Student: I have a 94-residue minibinder and its target, the putative colanic acid biosynthesis acetyltransferase WcaB from Enterobacteriaceae.

The target, possibly a single domain, is: MINKHVVAGDDFTIRHGVTIGNRGADSLACPVIGHGVELGANVILLGDITIGNHVTIGAGSVVLDSIPDHALVVGEKARVKVST

The starting design is: SILPVGLLDQKVRWDANGELIADATVPADATEAQVEESGETAIEILMMVARRRGYDVAVSVDPRYENGVLIIDLILQDAKGRLLNARINLRKAQ

Structure prediction before any mutation:
Amino acid sequence: MINKHVVAGDDFTIRHGVTIGNRGADSLACPVIGHGVELGANVILLGDITIGNHVTIGAGSVVLDSIPDHALVVGEKARVKVST
Amino acid sequence: SILPVGLLDQKVRWDANGELIADATVPADATEAQVEESGETAIEILMMVARRRGYDVAVSVDPRYENGVLIIDLILQDAKGRLLNARINLRKAQ
């Protein structure tokens, strides 16, 4: 589900199950996405936020705040506690 | 009832000629109808990238199959009437 007011920069990669949209009733309060961004599966981006250039957002992440350039965002996931 | 088949992934880029290119993948077992629905989604995603440069209207949409790939040629237009060529290559996953 992607809000029709969303824009993305060059070299944009998106996986299945991603939601990009507004937060609350204002359909214009939606994300602006920079260049070289990769969205993992089932990522949710909501609200009047900016995704910086060359950001990678890990699968399952829920992003409600702006992300600076070159960041790697890791979603909540089960932690592996046992080394082999 | 029929469940829609979504895109597995899509990458959107500007090529050396300044044209907008998308490469998209659907499941290997997608039916022809499901591939067509995924093509509509692929256009929406391509338009996200096109809109950033002011191209918000598709004035021509020309789908065809070529060697098992659904190719969608588009002509996009900005508010000043300038035209942009775009292409989506939509393939079934291996």

How does it sit?

Tutor: Every structure and outcome here is computed, and none is measured. The binder's second strand pairs with the target's backbone, Q10 with target I14 and V12 with target D11 and F12. Its first helix rests I45, M48 and V49 against target F12, while binder W14 and R53 engage target D10.

Student: Would K11L with R13K change binding from the start?

Tutor: Yes, it is predicted to be far weaker. On the second strand, K11 lies against target T13 and R13 grazes target D11. The variant has no reliable placement, so I can't trace the cause.

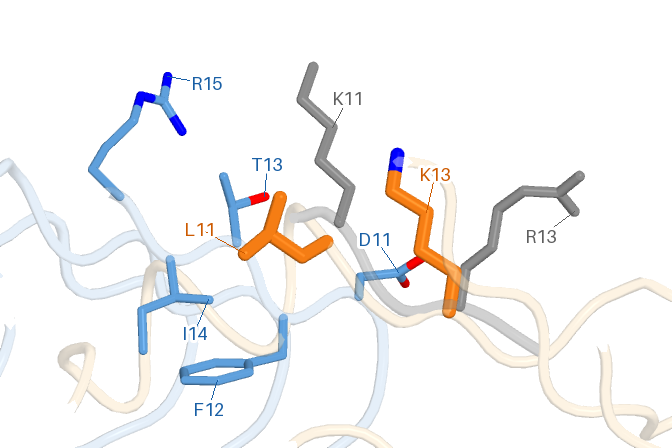
K11L and R13K, overlaid on the earlier pose near target D11 and T13, with old side chains gray, new ones orange and target residues blue. Each close-up shows one of several predicted models, with close polar atoms joined by dashes; the description keeps to bonds found in a majority of the models.

Student: Good or bad for binding: L7I with K11F?

Tutor: Very bad, in the prediction. Loop residue L7 only brushes target H16, and the variant finds no convincing fit. Both rounds make binder K11 hydrophobic, which may suit polar target T13 poorly, but neither isolates that swap.

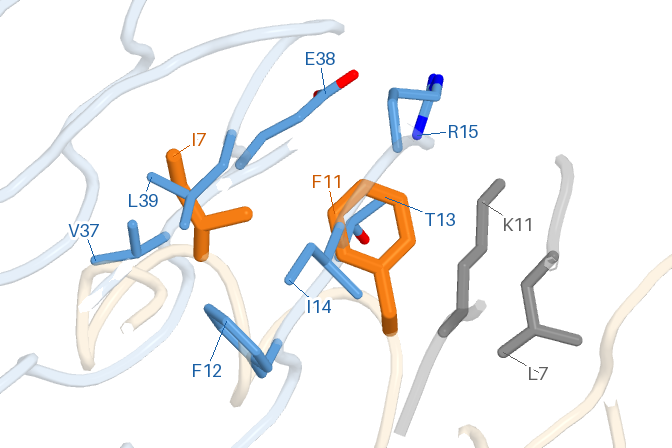
K11F and L7I, overlaid on the earlier pose near target T13, R15 and E38.

Student: How should M48A with V49I rank against the running best?

Tutor: Far below it in predicted binding. Helix residue M48 nestles among target I2, V6, F12 and I20, and V49 also meets F12. The new pose is uncertain, but alanine plausibly leaves that greasy patch underfilled.

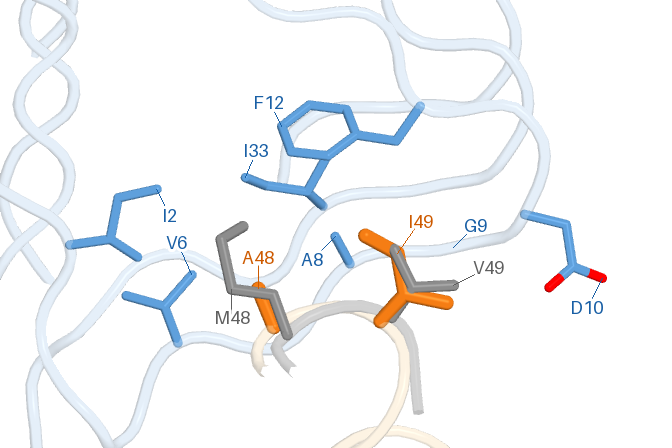
M48A and V49I with target I2, V6, A8 and F12.

Student: Would L8H with V12W bind any differently?

Tutor: Yes, far more weakly, as modelled. L8, in a loop, bonds through its backbone to target H16, and V12 belongs to the strand pairing. No dependable pose emerges; tryptophan may be too bulky beside target F12.

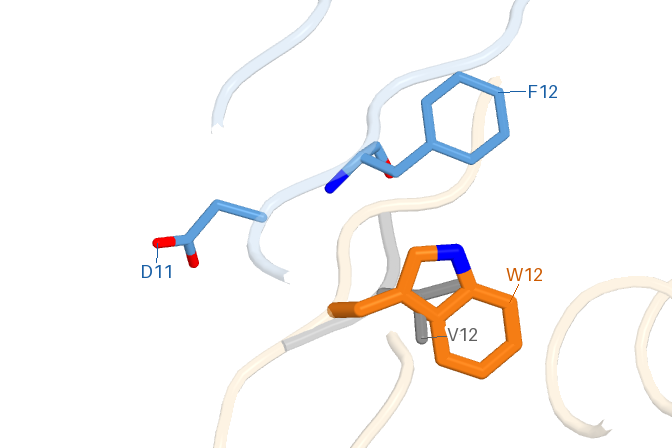
V12W with target D11 and F12.

Student: Is D9F with R53W good or bad?

Tutor: Bad, by a wide predicted margin. Strand residue D9 lies against target R15, and helix residue R53 forms a salt bridge with target D10. The variant can't be placed reliably, perhaps because both complementary charges disappear. The start remains the running best.

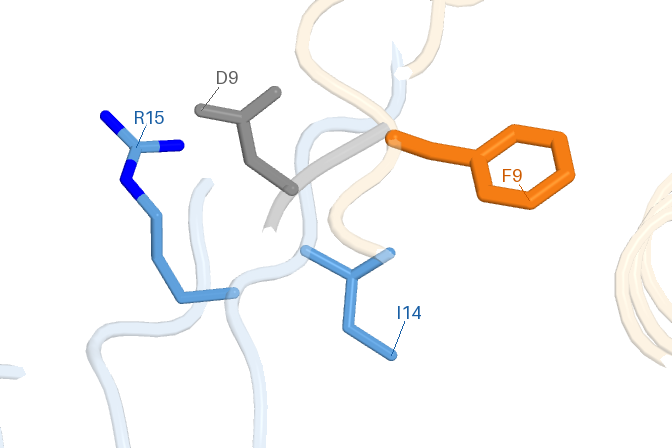
D9F, overlaid on the earlier pose beside target I14 and R15.

Student: Where does I2Y with W14Y rank?

Tutor: Above the running best in predicted binding, so both swaps carry forward. Position 2, on the first strand, has no lasting target contact before or after. Y14 still leans on target D10 but lacks tryptophan's hydrogen bond, while binder R13 settles against target D11. These contacts don't clearly explain the gain.

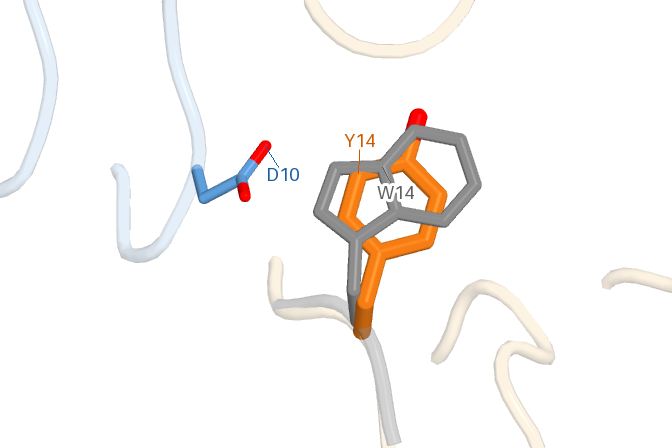
W14Y beside target D10.

Student: Would P4H with D9E alter binding?

Tutor: Yes, it is predicted to be far stronger, making this the running best. Where P4 had no stable contact, H4 hydrogen-bonds to target T19. The longer E9 adds a salt bridge with target R15 and a hydrogen bond to target H16. Binder S1 now reaches target N3 and N22, and Y2 meets target T19, though M48 loses some packing. Removing proline may help the first strand settle, but the credit can't be divided.

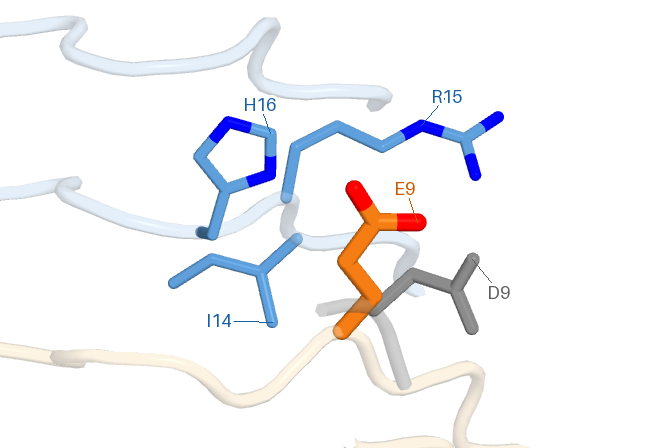
D9E with target I14, R15 and H16.

Student: Good or bad: S1Y with I45E?

Tutor: Very bad for predicted binding, with no trustworthy pose. S1 has those new hydrogen bonds, and I45 covers target F12 and I14. Burying a charge there would probably be costly, though the terminal tyrosine may also contribute.

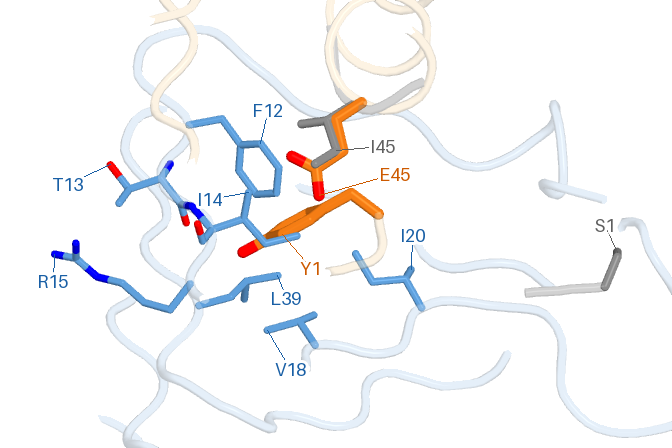
S1Y and I45E, overlaid on the earlier pose near target F12, I14 and I20.

Student: How does L3A with R13Q rank?

Tutor: Far below the running best, as computed. A3 keeps the first strand's backbone bond to target I20 and even adds contacts with target M1 and I2. Q13 still touches target D11, without the opposite charge. However, binder H4 and G6 lose their bonds to target T19 and G17, suggesting that the N-terminal stretch shifts unfavorably.

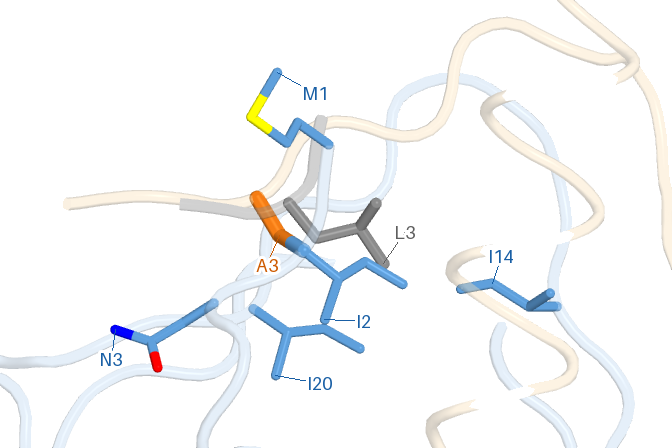
L3A with target M1, I2 and I20.

Student: Would Y14Q with R51L make a difference?

Tutor: Yes, much weaker binding is expected, and the placement is uncertain. Y14 rests on target D10, while helix residue R51 hydrogen-bonds to the backbone of target K4 and V6. Leucine's side chain can't make those bonds, which may explain part of the loss.

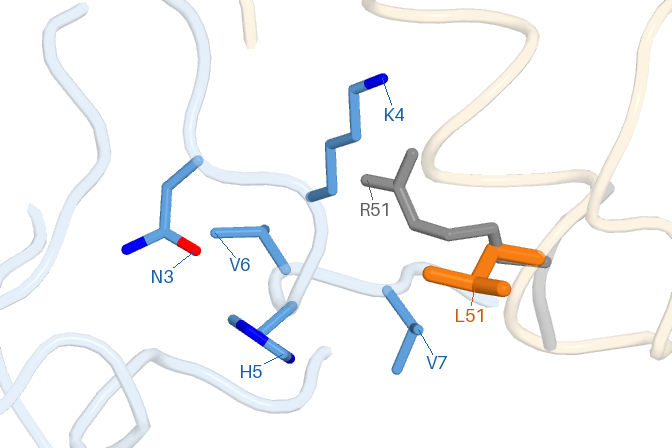
R51L, overlaid on the earlier pose near target K4 and V6.

Student: Is H4R with V12A good or bad for binding?

Tutor: Bad, by prediction. R4 only skims target V18 and T19, losing histidine's hydrogen bond. A12 keeps its backbone pairing but offers less side chain near target F12. Backbone bonds in the binder's loop also rearrange, and either swap could be responsible.

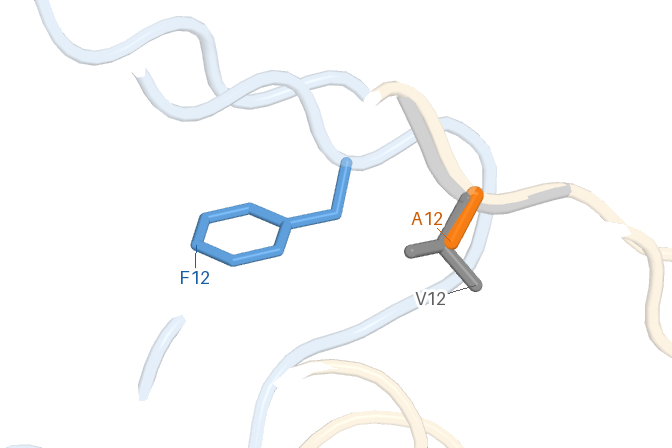
V12A beside target F12.

Student: Where would E9D with E44D stand?

Tutor: About level in predicted binding, so the running best stays. D9 loses the salt bridge but still touches target R15 and hydrogen-bonds to target H16. On the helix, D44 gives up E44's contact with target I2. Neither lost interaction seems essential, which cautions against crediting the earlier jump to E9 alone.

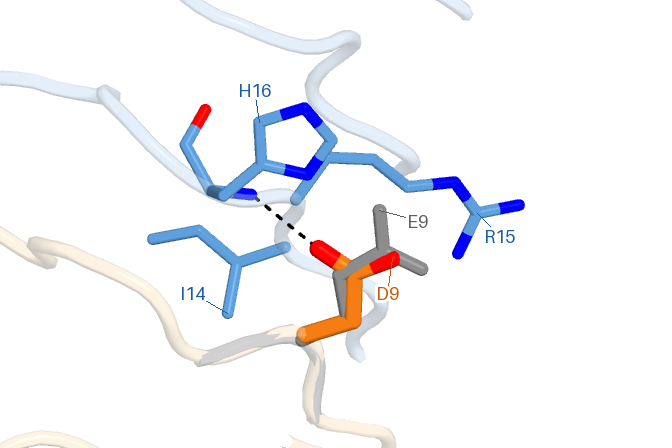
E9D with target I14, R15 and H16.

Student: Would V5A with Q10R bind differently?

Tutor: Yes, far more weakly, the prediction says. Loop residue V5 sits against target I14 and V18 and bonds to V18's backbone; alanine holds no lasting contact. R10 keeps its pairing and adds a bond to target R15's backbone, yet binder S1 and Y2 lose contacts. Valine may anchor that whole stretch.

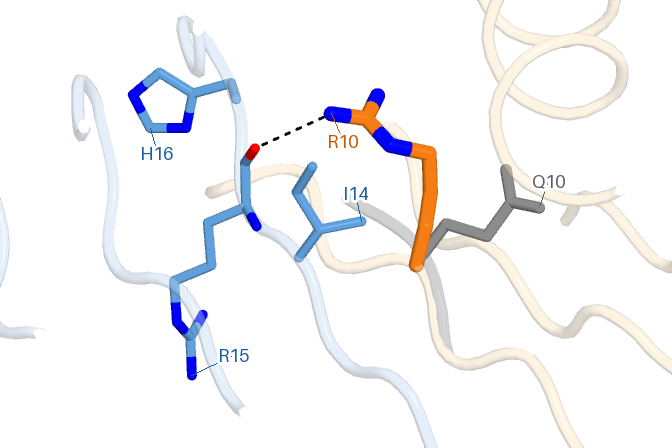
Q10R with target I14, R15 and H16.

Student: Good or bad: Q10A with V57R?

Tutor: Neither, as modelled, and they aren't kept. A10 preserves the backbone bond to target I14, so glutamine's side chain appears dispensable. Position 57, on the fourth strand, has no persistent target contact in either form.

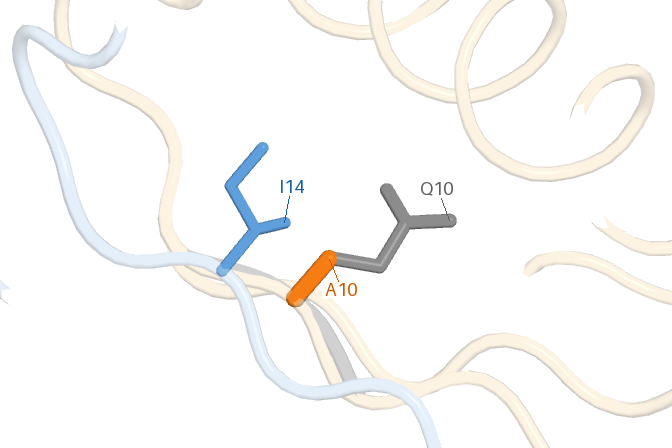
Q10A beside target I14.

Student: How should V12W with R13T rank?

Tutor: Far below the running best in expected binding. V12 and R13 lie along target D11 and F12, and the variant has no credible pose. V12W has now fared badly with different partners, supporting the crowding idea without proving it.

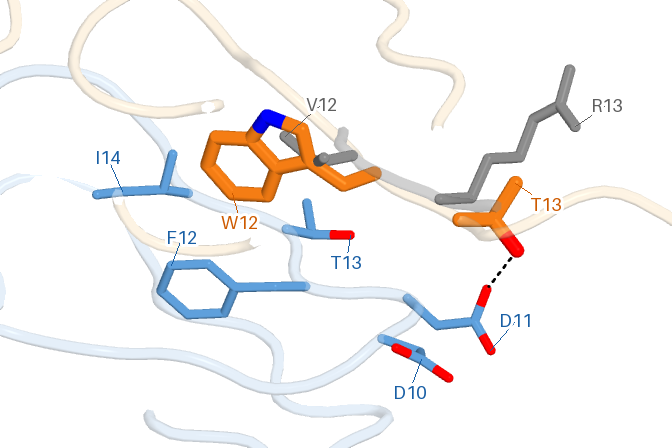
V12W and R13T with target D10 through I14.

Student: Would Y2L with L3F change binding?

Tutor: Yes, it is predicted to weaken. In the running best, Y2 lies across target T19, G21 and L46 and hydrogen-bonds to target N22's backbone. Leucine retains only T19 and G21, so tyrosine's reach and hydroxyl may matter. F3 keeps its backbone bond, but binder M48 trades target F12 for I20, which could also count.

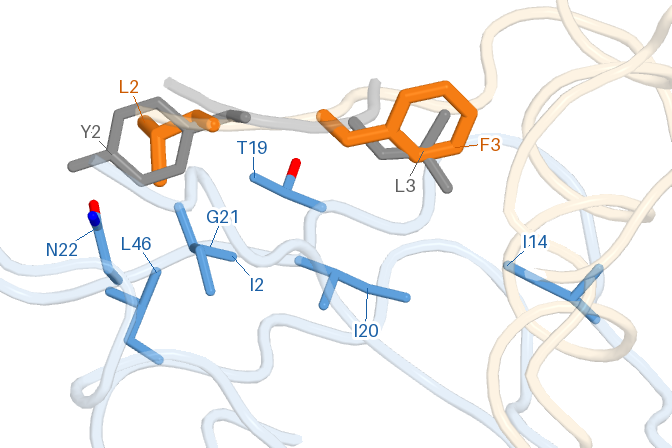
Y2L and L3F with target T19, I20, G21, N22 and L46.

Student: Is R13I with M48Q good or bad?

Tutor: Very bad, as computed. I13 still touches target D11 but has no positive charge. Q48 keeps its contacts with target V6 and A8 while losing F12; a polar amide probably suits that ring less than methionine does. A regained salt bridge from binder R53 to target D10 doesn't compensate.

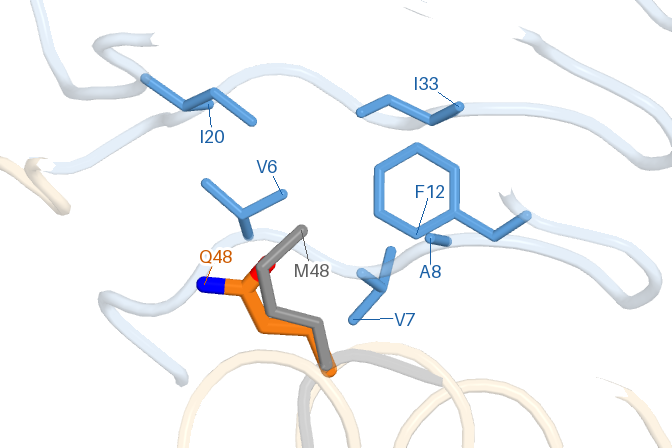
M48Q with target V6, A8 and F12.

Student: Where does E9D with V12A rank?

Tutor: Far below the running best in predicted binding. D9 touches target R15 but loses the salt bridge and its hold on target H16. A12 stays paired, while binder S1 and Y2 shed contacts. Since E9D is tolerated alongside E44D, and both V12A variants decline, I suspect the alanine or the combination.

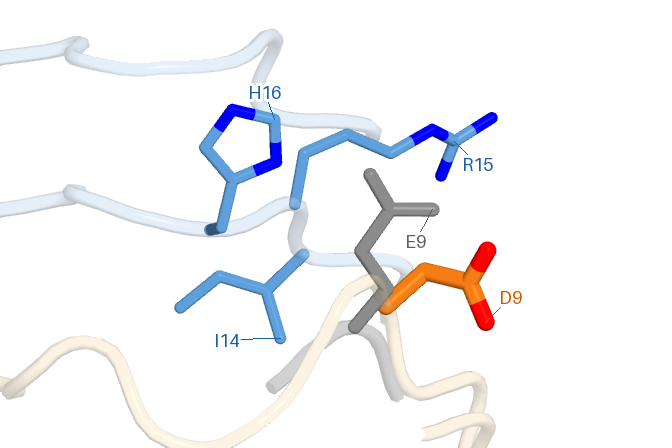
E9D near target I14, R15 and H16.

Student: Which design is best overall?

Tutor: The one from round seven, carrying I2Y, P4H, D9E and W14Y. It is predicted to bind far better than the start, with a confidently modelled interface.

Its sequence is: SYLHVGLLEQKVRYDANGELIADATVPADATEAQVEESGETAIEILMMVARRRGYDVAVSVDPRYENGVLIIDLILQDAKGRLLNARINLRKAQ

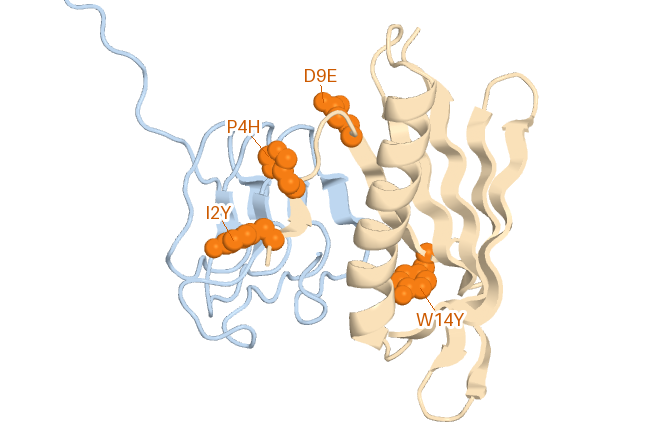
The final complex, with the target pale blue, the binder pale orange and side chains that differ from the start as orange spheres.

Student: So what does this target want from a binder?

Tutor: The predictions favor backbone pairing along the target from D10 to I20, through binder positions 3, 5, 6, 8, 10 and 12. Side-chain preferences are inferences, because the swaps come in pairs. Near the binder's N-terminus, they point to tyrosine at 2, leucine at 3, a hydrogen-bonding histidine at 4 for target T19, and valine at 5 for target I14 and V18. On the second strand, they suggest an acid at 9 by target R15 and H16, valine at 12, arginine at 13 by target D11, and an aromatic ring at 14.

On the helix, they favor hydrophobic I45, M48 and V49 over target F12, with R51 reaching the target's backbone. Binder positions 10, 44 and 57 tolerate some change. What they disfavor is charge or polarity against target F12, hydrophobic replacements for binder K11, much more or less bulk at 12, and trimming 3, 5 or 48 to alanine.